The starting design is an antibody Fv directed at a TusA-like sulfurtransferase from Gammaproteobacteria. All structures and binding outcomes here are predictions drawn from models of the complex, not measurements. Residues are numbered sequentially along the heavy chain (HC), light chain (LC) and target.

Target: MIETLTCDAELDARGLNCPLPLLKAKMELNRLASGAVLKVIATDAGSQRDFSTFARLSGHTLLHETAESGTYTYWLRKA

Starting design: VH: EVQLVESGGGLVQPGGSLRLSCAASEFTISLSKMSWVRQAPGKGLEWVSVIWIFGFTDYADSVKGRFTISRDNSKNTLYLQMNSLRAEDTGVYYCARADHGRFRYWGQGTLVTVSS VL: DIQMTQSPSSLSASVGDRVTITCQASQDVRKFLNWYQQKPGKAPKLLIFDASTLHTGVPSRFSASGSGTDFTFTISSLQPEDIATYYCHQDWDSPETFGQGTRLEIK

Folding the sequences together gives this model.
Amino acid sequence: MIETLTCDAELDARGLNCPLPLLKAKMELNRLASGAVLKVIATDAGSQRDFSTFARLSGHTLLHETAESGTYTYWLRKA
Amino acid sequence: EVQLVESGGGLVQPGGSLRLSCAASEFTISLSKMSWVRQAPGKGLEWVSVIWIFGFTDYADSVKGRFTISRDNSKNTLYLQMNSLRAEDTGVYYCARADHGRFRYWGQGTLVTVSS
Amino acid sequence: DIQMTQSPSSLSASVGDRVTITCQASQDVRKFLNWYQQKPGKAPKLLIFDASTLHTGVPSRFSASGSGTDFTFTISSLQPEDIATYYCHQDWDSPETFGQGTRLEIK
């Protein structure tokens, strides 16, 4: 889905360990309007679980995720 | 060193209520993913509830609607409010901190007995 | 909910034996699978996390492997102090779940 690759904001969380990527993503999402998309780039593998669970519990939508050579990328739509 | 100390367990009748406390030291609980895990006598471990760093909560189906996890950040203390208690809620209740998902730190546990 | 099925439920073995415990998840948990040791009257103790990584201070006779749905925990040479109940635990999705436990005894 090409539309899942566009974003309104980007957060570089590479080199950060849990829970910092999630904390920073939450802060960035608070600044965005409903429907806006945040792209998050992380390198901690535990971020996969964190963002999957966060989207479900927060009501934000995890539109897409990728995992390439230790880099994990998430596209989250603000509820 | 990280320490978790549970309290508030005891004997209670079915249908009654009890509030467990877990005092945390050497870390800030509002910045941690905290869980309650219980164990019935002679039985295995059962995950009960979690509170996330943003205050999101979740519960095992067996306790949903009856138990409420919460925290008081000024006291650095985690709570479990247990209402409408049943005999099957009997067990040792552990407070645990999830470090990267796994439970690295556990309290000693507090015993809850639900009996007539 | 993700169910964790642990086998066997109990096991007797001699000192020096190789012991193997398995854990099967009802859904893919990737590598988010942990192993705990619990002795009577004590809180559980983390042994292995992320499917295969030994926690600090855990003896090298303990090991584990697996990913997805099938996981294995091994004690290469059983010692008397390894008498305990062992649990697997998935932390991929909420509600988190434990296996039913494996009670390990020495013959």
């Amino acid at each position: 889905m090409i539309e899942t690759l566009t974003c309104d904001a980007e957060l570089d969380a590479r080199g950060l360990n849990c829970p910092l990527p999630l904390l920073k993503a939450k802060m960035e999402l608070n600044r965005l309007a409903s429907g806006a998309v945040l792209k998050v780039i992380a390198t901690d593998a535990g971020s996969q679980r964190d963002f999957s669970t966060f989207a479900r519990l927060s009501g934000h939508t995890l539109l897409h995720e990728t995992a390439e050579s230790g880099t994990y990328t998430y596209w989250l739509r603000k509820a | 060193e990280v320490q978790l100390v549970e309290s508030g367990g005891g004997l209670v009748q079915p249908g009654g209520s009890l509030r467990l406390s877990c005092a945390a030291s050497e870390f800030t609980i509002s910045l941690s993913k905290m869980s309650w895990v219980r164990q019935a006598p002679g039985k295995g471990l059962e995950w009960v509830s979690v509170i996330w760093i943003f205050g999101f909560t979740d519960y095992a189906d067996s306790v949903k609607g009856r138990f409420t996890i919460s925290r008081d950040n000024s006291k650095n203390t985690l709570y479990l409010q247990m209402n409408s208690l049943r005999a099957e809620d009997t067990g040792v209740y552990y407070c645990a901190r999830a470090d990267h998902g796994r439970f690295r730190y556990w309290g000693q546990g507090t015993l809850v007995t639900v009996s007539s | 909910d993700i169910q964790m099925t642990q086998s066997p439920s109990s096991l007797s073995a001699s000192v020096g034996d190789r012991v193997t415990i398995t854990c099967q998840a009802s859904q893919d948990v990737r590598k988010f699978l942990n192993w705990y040791q619990q002795k009577p009257g004590k809180a559980p103790k983390l042994l292995i996390f992320d499917a295969s990584t030994l926690h600090t201070g855990v003896p090298s006779r303990f090991s584990a492997s697996g990913s997805g749905t099938d996981f294995t925990f091994t004690i290469s040479s059983l010692q008397p102090e390894d008498i305990a109940t062992y649990y697997c635990h998935q932390d991929w999705d909420s509600p988190e779940t434990f296996g039913q436990g494996t009670r390990l005894e020495i013959k």

The Fv sits on a largely helical surface. HC Trp52, Ile53, Phe54 and Phe56, all in CDR-H2, cover a hydrophobic patch that includes target Pro19, Leu22, Leu23, Phe54 and Leu57. Nearby, LC Phe32 and Trp92 lie against target Gln48 and Arg49. LC Asp91 forms a salt bridge with target Arg49, while HC Asp58 and LC Asp93 pair with target Arg56.

## Trial 1: HC 53 and 56, LC 91

HC I53L alters the residue resting on target Pro19, HC F56I replaces a ring against target Phe54, Leu57 and Ser58, and LC D91Y removes a partner of target Arg49. Predicted affinity decreases sharply, and no reliable pose emerges. The lost salt bridge is a plausible cause, though the reshaped hydrophobic contacts may also matter.

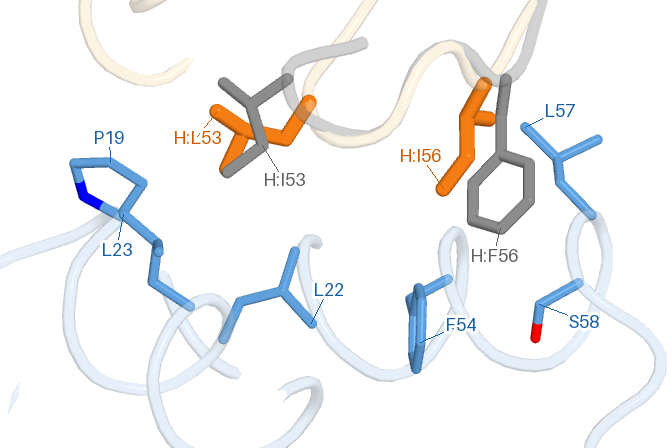
HC F56I and I53L near target Pro19, Phe54 and Leu57, with old side chains gray, new ones orange and target residues blue. Here and below, any dashes link polar atoms that lie close in one sampled model; the text follows the consensus of the predictions, so the two can differ.

## Trial 2: LC 30, 32 and 91

LC R30H changes a hydrogen-bond partner of target Gln48, LC F32W enlarges the ring over target Gly46, Gln48 and Arg49, and LC D91T removes the charge paired with Arg49. Predicted binding is much weaker. The model cannot place the Fv with confidence, perhaps because all three substitutions disturb the same small area.

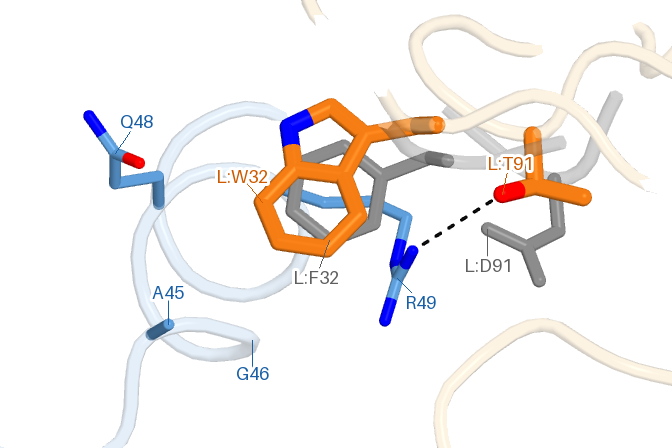
LC F32W and D91T beside target Gly46, Gln48 and Arg49.

## Trial 3: HC 31, LC 30 and 92

HC L31Q changes a residue with no consistent contact, LC R30I gives up the hydrogen bond to target Gln48, and LC W92D replaces the ring against target Gln48 and Arg49. The calculation strongly disfavors the variant and leaves its pose uncertain. An aspartate might attract arginine, but it probably cannot replace tryptophan's broad packing surface.

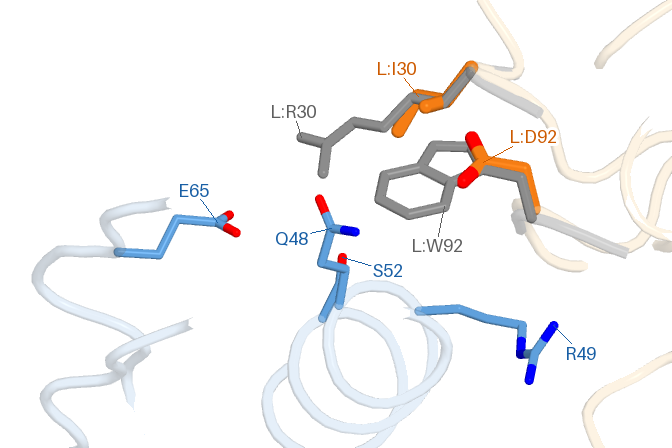
LC W92D and R30I, overlaid on the earlier pose, near target Gln48, Arg49 and Glu65.

## Trial 4: HC 99

HC D99K reverses a charge in CDR-H3, at a position that does not steadily touch the target. Predicted affinity increases, and this becomes the working design. Lys99 makes no steady contact either, and HC His100 loses its packing on target Cys18, so the contacts do not explain the gain.

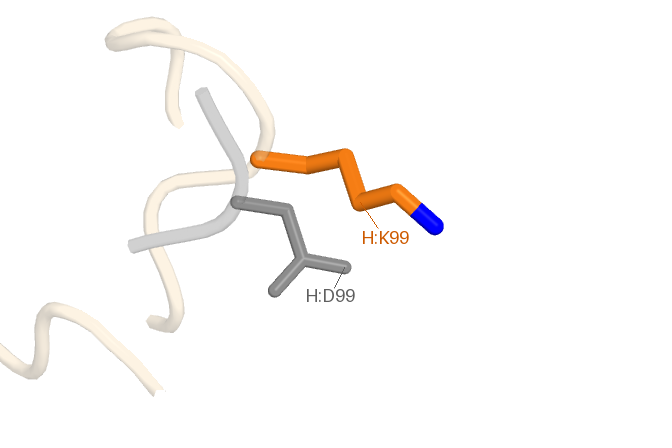
HC D99K, with no target residue close enough to draw.

## Trial 5: HC 52, 100 and 102

HC W52Y shrinks the ring touching target Leu22, Asp50, Thr53, Phe54 and Leu57. HC H100S changes a residue whose backbone bonds to target Arg49, and HC R102Y one without a stable contact. Predicted binding is stronger, and all three are kept.

HC Tyr52 packs only on target Thr53 and Leu57, and Tyr102 stays clear. HC Ser100 retains the backbone bond and adds a side-chain hydrogen bond to target Arg49. LC Asp91 now packs against that arginine, and LC Ser94 gains a hydrogen bond to target Arg56. A closer polar fit may outweigh the reduced packing.

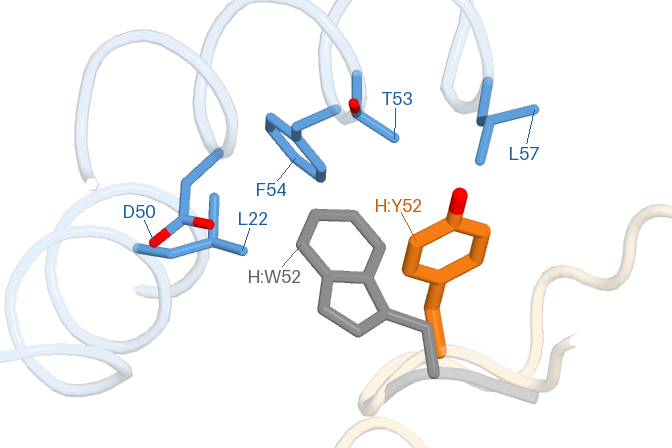
HC W52Y among target Leu22, Asp50, Thr53, Phe54 and Leu57.

## Trial 6: HC 33 and 56, LC 31

HC K33Y and LC K31I replace lysines that currently lack steady contacts, while HC F56E replaces the ring on target Phe54, Leu57 and Ser58. The set is predicted to stabilize the complex and joins the working design.

HC Tyr33 hydrogen-bonds to target Asp50, HC Glu56 keeps contact with target Leu57, and LC Ile31 grazes target Ala45. LC Asp50 gains a salt bridge to target Arg49, although LC Asp93 loses its bridge to target Arg56 and LC Ser94 its new hydrogen bond. Shedding positive charge may suit this arginine-bearing surface, but no substitution can be credited alone.

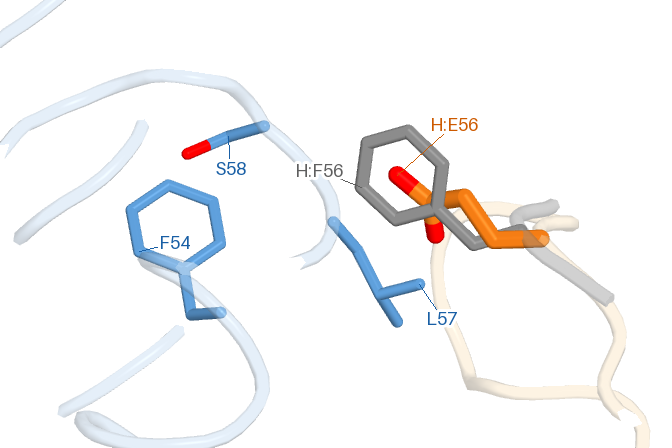
HC F56E next to target Phe54, Leu57 and Ser58.

## Trial 7: HC 33 and 99, LC 32

HC Y33R changes the partner of target Asp50, HC K99R a residue now against target Cys18, and LC F32W the ring covering target Ala45, Gly46, Gln48 and Arg49. The result is a far poorer predicted binder.

HC Arg33 forms a salt bridge with target Asp50, and HC Arg99 only brushes the target. LC Trp32 loses target Gly46, and LC Trp92 loses target Gln48. Crowding by the larger ring, or positive charge near target Arg49, may cost more than the bridge returns.

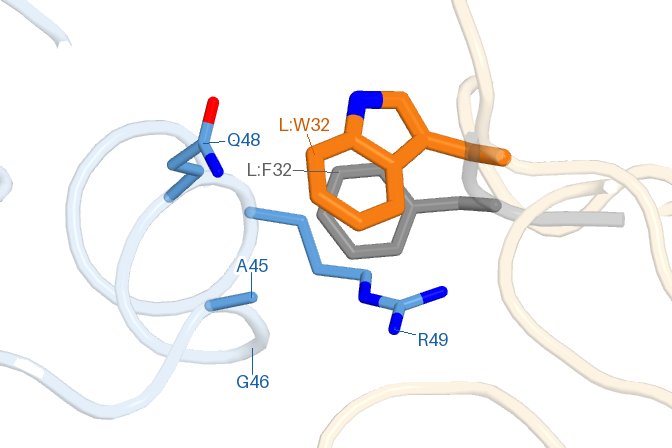
LC F32W against target Ala45, Gly46, Gln48 and Arg49.

## Trial 8: HC 103, LC 33 and 94

HC F103L and LC L33V trim residues without steady target contacts, and LC S94A removes a hydroxyl from one that just reaches target Arg56. The calculation favors the combination, which is carried forward. The contacts are essentially unchanged and offer no explanation, though smaller side chains might let the loops settle differently.

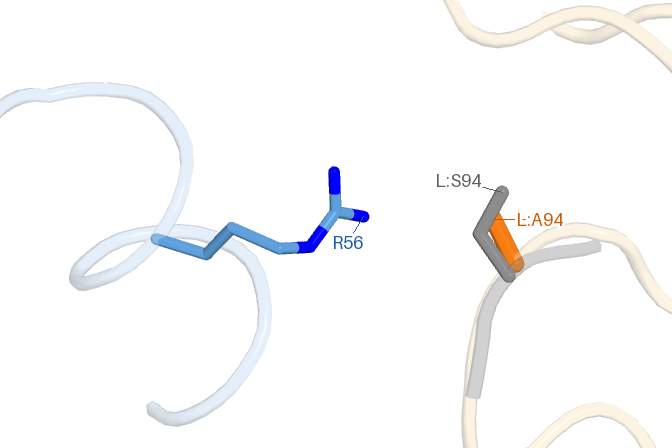
LC S94A near target Arg56.

## Trial 9: HC 54, LC 30 and 31

HC F54S removes the ring set among target Leu22, Leu23, Lys26 and Phe54. LC R30T shortens an arginine that bonds to target Gln48 and now pairs with target Glu65, and LC I31M alters a slight contact with target Ala45. Predicted affinity decreases greatly, with no dependable pose. Serine is probably too small and polar for the hydrophobic patch, and threonine lacks arginine's reach and charge.

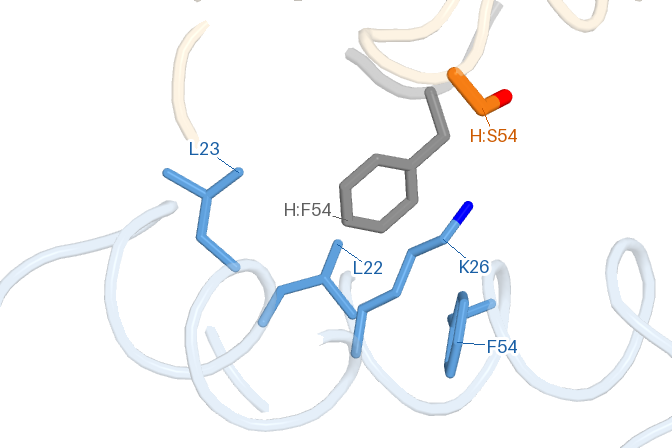
HC F54S, superposed on the earlier pose, with target Leu22, Leu23, Lys26 and Phe54.

## Trial 10: HC 101, LC 30 and 50

HC G101L adds bulk at a glancing contact with target Arg49, LC R30S removes the link to target Gln48 and Glu65, and LC D50E lengthens an acid paired with Arg49. These are predicted to destabilize the complex severely.

HC Leu101 gains nothing, and LC Ser30 scarcely reaches target Gln48. LC Glu50 leaves the salt bridge and approaches the like charge of target Asp44. HC Ser100 loses its contact with target Cys18 and its side-chain bonds to target Arg49 and Asp50. Side-chain length seems to matter here even when charge is conserved.

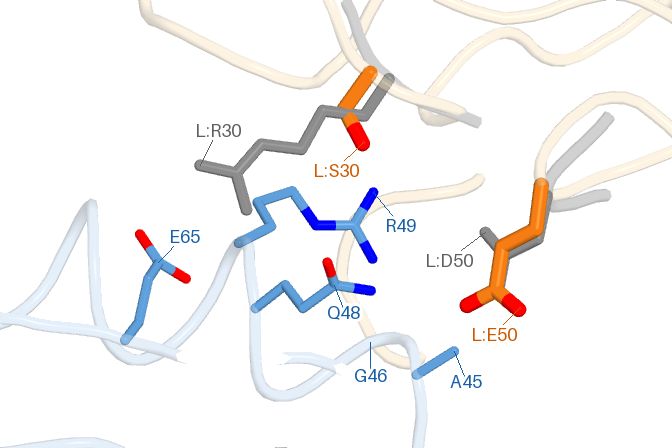
LC D50E and R30S around target Gln48, Arg49 and Glu65.

## Trial 11: HC 31, 52 and 100

HC L31F enlarges a residue skimming target Pro19, and HC Y52P removes the ring on target Thr53 and Leu57. HC S100D changes the serine that touches target Cys18 and hydrogen-bonds to target Gly46, Arg49 and Asp50. Predicted binding is far weaker.

HC Phe31 reaches target Leu23 and HC Pro52 keeps Leu57, but HC Asp100 holds none of serine's contacts. Target Asp50 may repel it, and proline may distort CDR-H2.

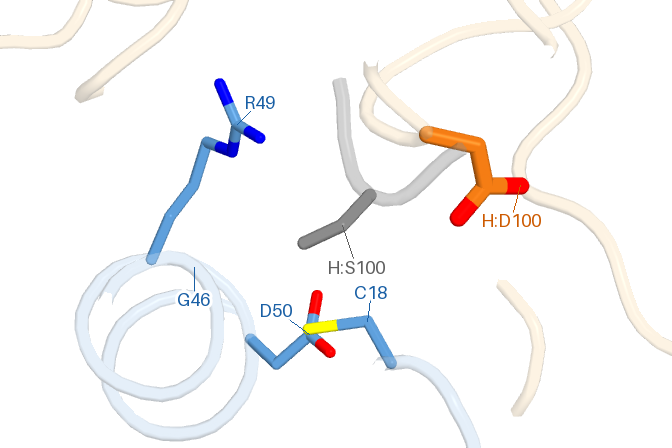
HC S100D with target Cys18, Gly46, Arg49 and Asp50.

## Trial 12: HC 52 and 54, LC 31

HC Y52H alters the ring on target Thr53 and Leu57, HC F54M the ring on target Leu22, Leu23, Lys26 and Phe54, and LC I31Y a residue at the edge of target Ala45. The variant is heavily disfavored by the calculation, and its placement is unresolved. Polar histidine and flexible methionine may cover the hydrophobic patch less well.

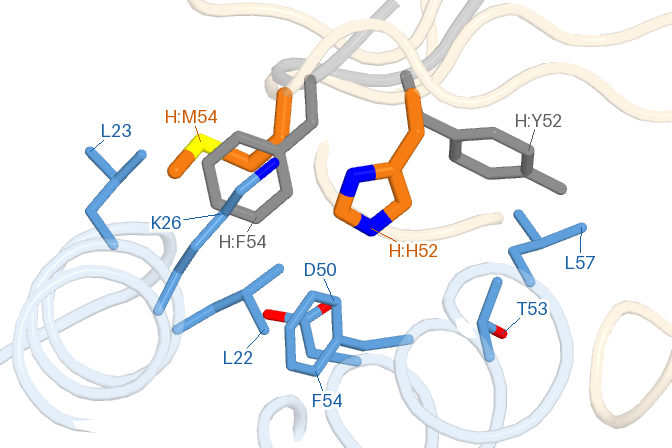
HC F54M and Y52H facing target Leu22, Leu23, Thr53, Phe54 and Leu57.

## Trial 13: LC 51

LC A51G removes a methyl group from a CDR-L2 residue with no lasting target contact. Predicted affinity is about the same, so the working design keeps alanine. Glycine makes no contact either, consistent with a position that contributes little directly.

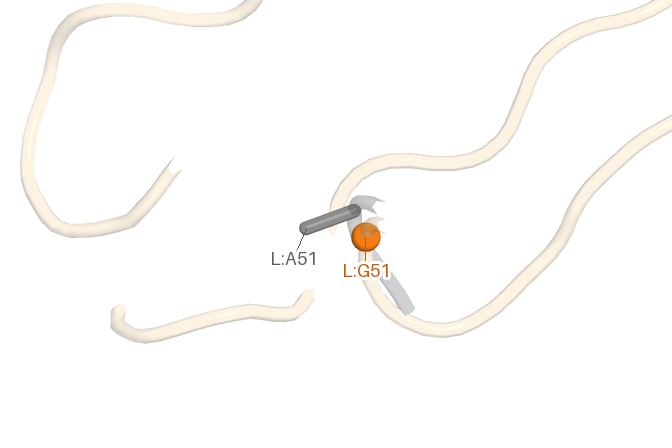
LC A51G, with no target residue within drawing distance.

## Trial 14: HC 58

HC D58G removes the acid paired with target Arg56. Predicted affinity decreases. Gly58 has no steady contact, and LC Asp93 takes up a salt bridge with that arginine without making up the loss. Because the substitution stands alone, it is good evidence for HC Asp58, probably through its charge, although glycine may also loosen the backbone.

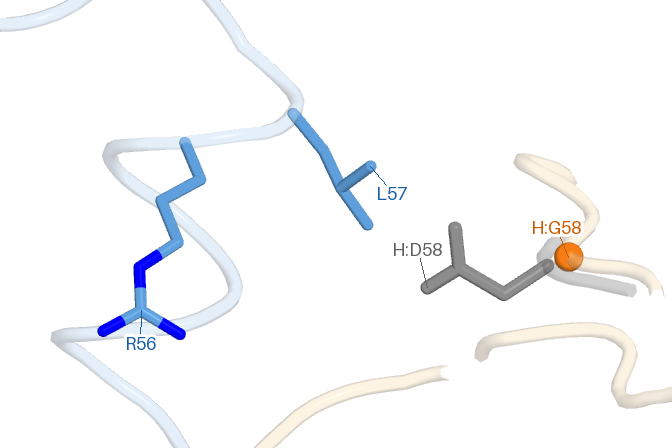
HC D58G beside target Arg56 and Leu57.

## Trial 15: HC 33 and 58, LC 91

HC Y33H changes the hydrogen-bond partner of target Asp50, while HC D58T and LC D91S remove the acids paired with target Arg56 and Arg49, respectively. This is a poorer predicted binder.

HC His33 preserves the bond, but HC Thr58 loses contact and LC Ser91 offers only a backbone bond to target Arg49. LC Asp50 also loses its salt bridge, and HC Ser100 its bond to target Asp50. Neutral hydroxyls appear to be weak stand-ins for these acids.

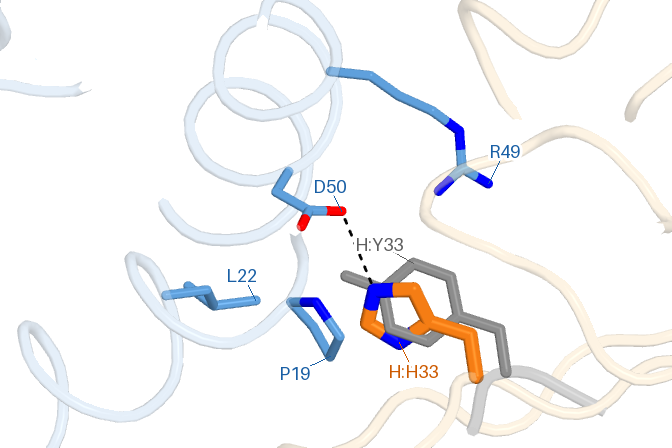
HC Y33H near target Pro19, Leu22, Arg49 and Asp50.

## Trial 16: HC 33, 54 and 102

HC Y33F deletes the hydroxyl bonded to target Asp50, HC F54Y adds one to the ring in the hydrophobic patch, and HC Y102F changes a residue lightly touching target Arg49. Predicted binding is weaker.

HC Phe33 makes only faint contacts, HC Tyr54 trades target Leu23 for Leu57, and HC Phe102 behaves much as before. HC Ser100 also slips off target Cys18. The missing hydrogen bond and the shifted ring are both plausible costs.

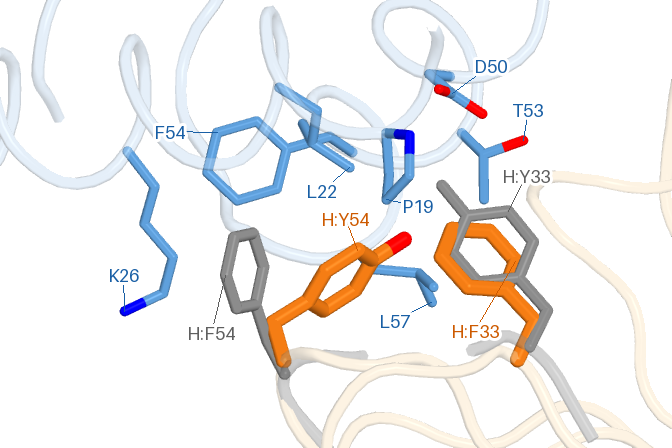
HC F54Y and Y33F among target Pro19, Leu22, Lys26, Asp50, Phe54 and Leu57.

## Trial 17: HC 54 and 100, LC 32

HC F54Y again alters the ring in the hydrophobic patch, HC S100N enlarges the serine bonded to target Gly46, Arg49 and Asp50, and LC F32Y modifies the ring spanning target Ala45 to Arg49. Predicted affinity decreases steeply.

HC Tyr54 loses target Leu23 and Phe54, and HC Asn100 keeps only target Cys18 and the backbone bond to Arg49. LC Tyr32 hydrogen-bonds to target Ala45 and Gln48 but leaves Gly46 and Arg49, while LC Arg30 loses its bond to Gln48. The new bonds seem to displace better interactions.

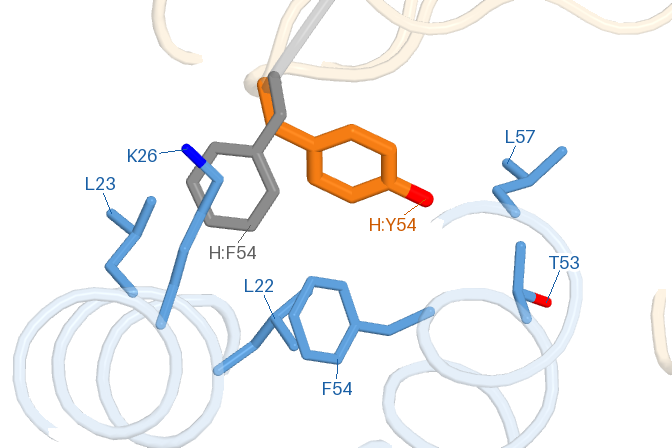
HC F54Y with target Leu22, Leu23, Lys26, Phe54 and Leu57.

## Trial 18: HC 58 and 99, LC 32

HC D58T removes the partner of target Arg56, HC K99Y replaces a residue grazing target Cys18, and LC F32W enlarges the ring over target Ala45, Gly46, Gln48 and Arg49. Together they are predicted to destabilize the complex greatly.

HC Tyr99 packs on target Cys18 and bonds to its backbone, but HC Thr58 makes no steady contact. LC Trp32 loses target Ala45 and Gly46, and LC Arg30 and Trp92 lose their interactions with target Gln48. As in trial 7, tryptophan may crowd its neighbors.

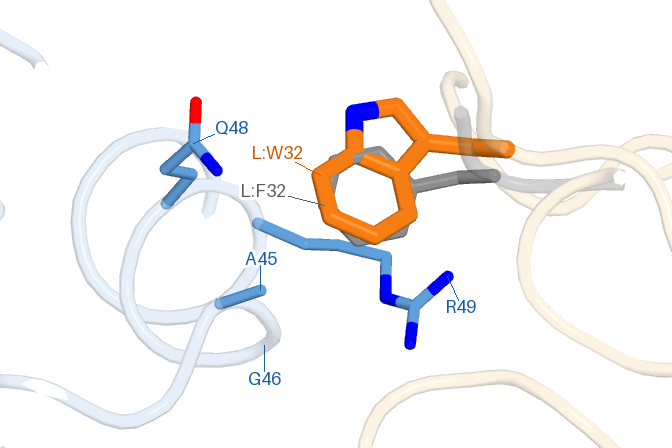
LC F32W beside target Ala45, Gly46, Gln48 and Arg49.

## What the target asks of a binder

The best design is that of trial 8, a far better predicted binder than the start, with a confidently modelled interface. It carries HC K33Y, W52Y, F56E, D99K, H100S, R102Y and F103L, plus LC K31I, L33V and S94A.

Final design: VH: EVQLVESGGGLVQPGGSLRLSCAASEFTISLSYMSWVRQAPGKGLEWVSVIYIFGETDYADSVKGRFTISRDNSKNTLYLQMNSLRAEDTGVYYCARAKSGYLRYWGQGTLVTVSS VL: DIQMTQSPSSLSASVGDRVTITCQASQDVRIFVNWYQQKPGKAPKLLIFDASTLHTGVPSRFSASGSGTDFTFTISSLQPEDIATYYCHQDWDAPETFGQGTRLEIK

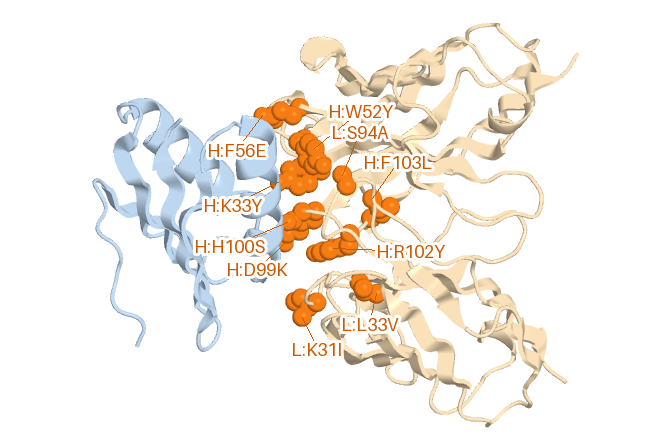
The final complex, with the target pale blue, the binder pale orange and side chains that differ from the start as orange spheres.

The predictions favor hydrophobic cover for the patch around target Pro19, Leu22, Leu23, Phe54 and Leu57, supplied by HC Tyr52, Ile53 and Phe54. They favor aspartates at LC 50 and 91 for target Arg49, and at HC 58 for target Arg56. Target Asp50 is best met by neutral hydrogen-bond donors, HC Tyr33 and the small HC Ser100, which also bonds to target Gly46 and Arg49. Around target Gln48, the preferred arrangement is LC Phe32 and Trp92 for packing, with the long LC Arg30 reaching on to target Glu65.

The calculations disfavor variants that remove those acids, enlarge LC Phe32 or HC Ser100, or replace HC Phe54 or LC Arg30. Most of that evidence comes from combined substitutions, so the case for any one position is tentative, and is clearest for HC Asp58. A new hydrogen bond or salt bridge is unlikely to raise predicted affinity if it displaces the contacts around it.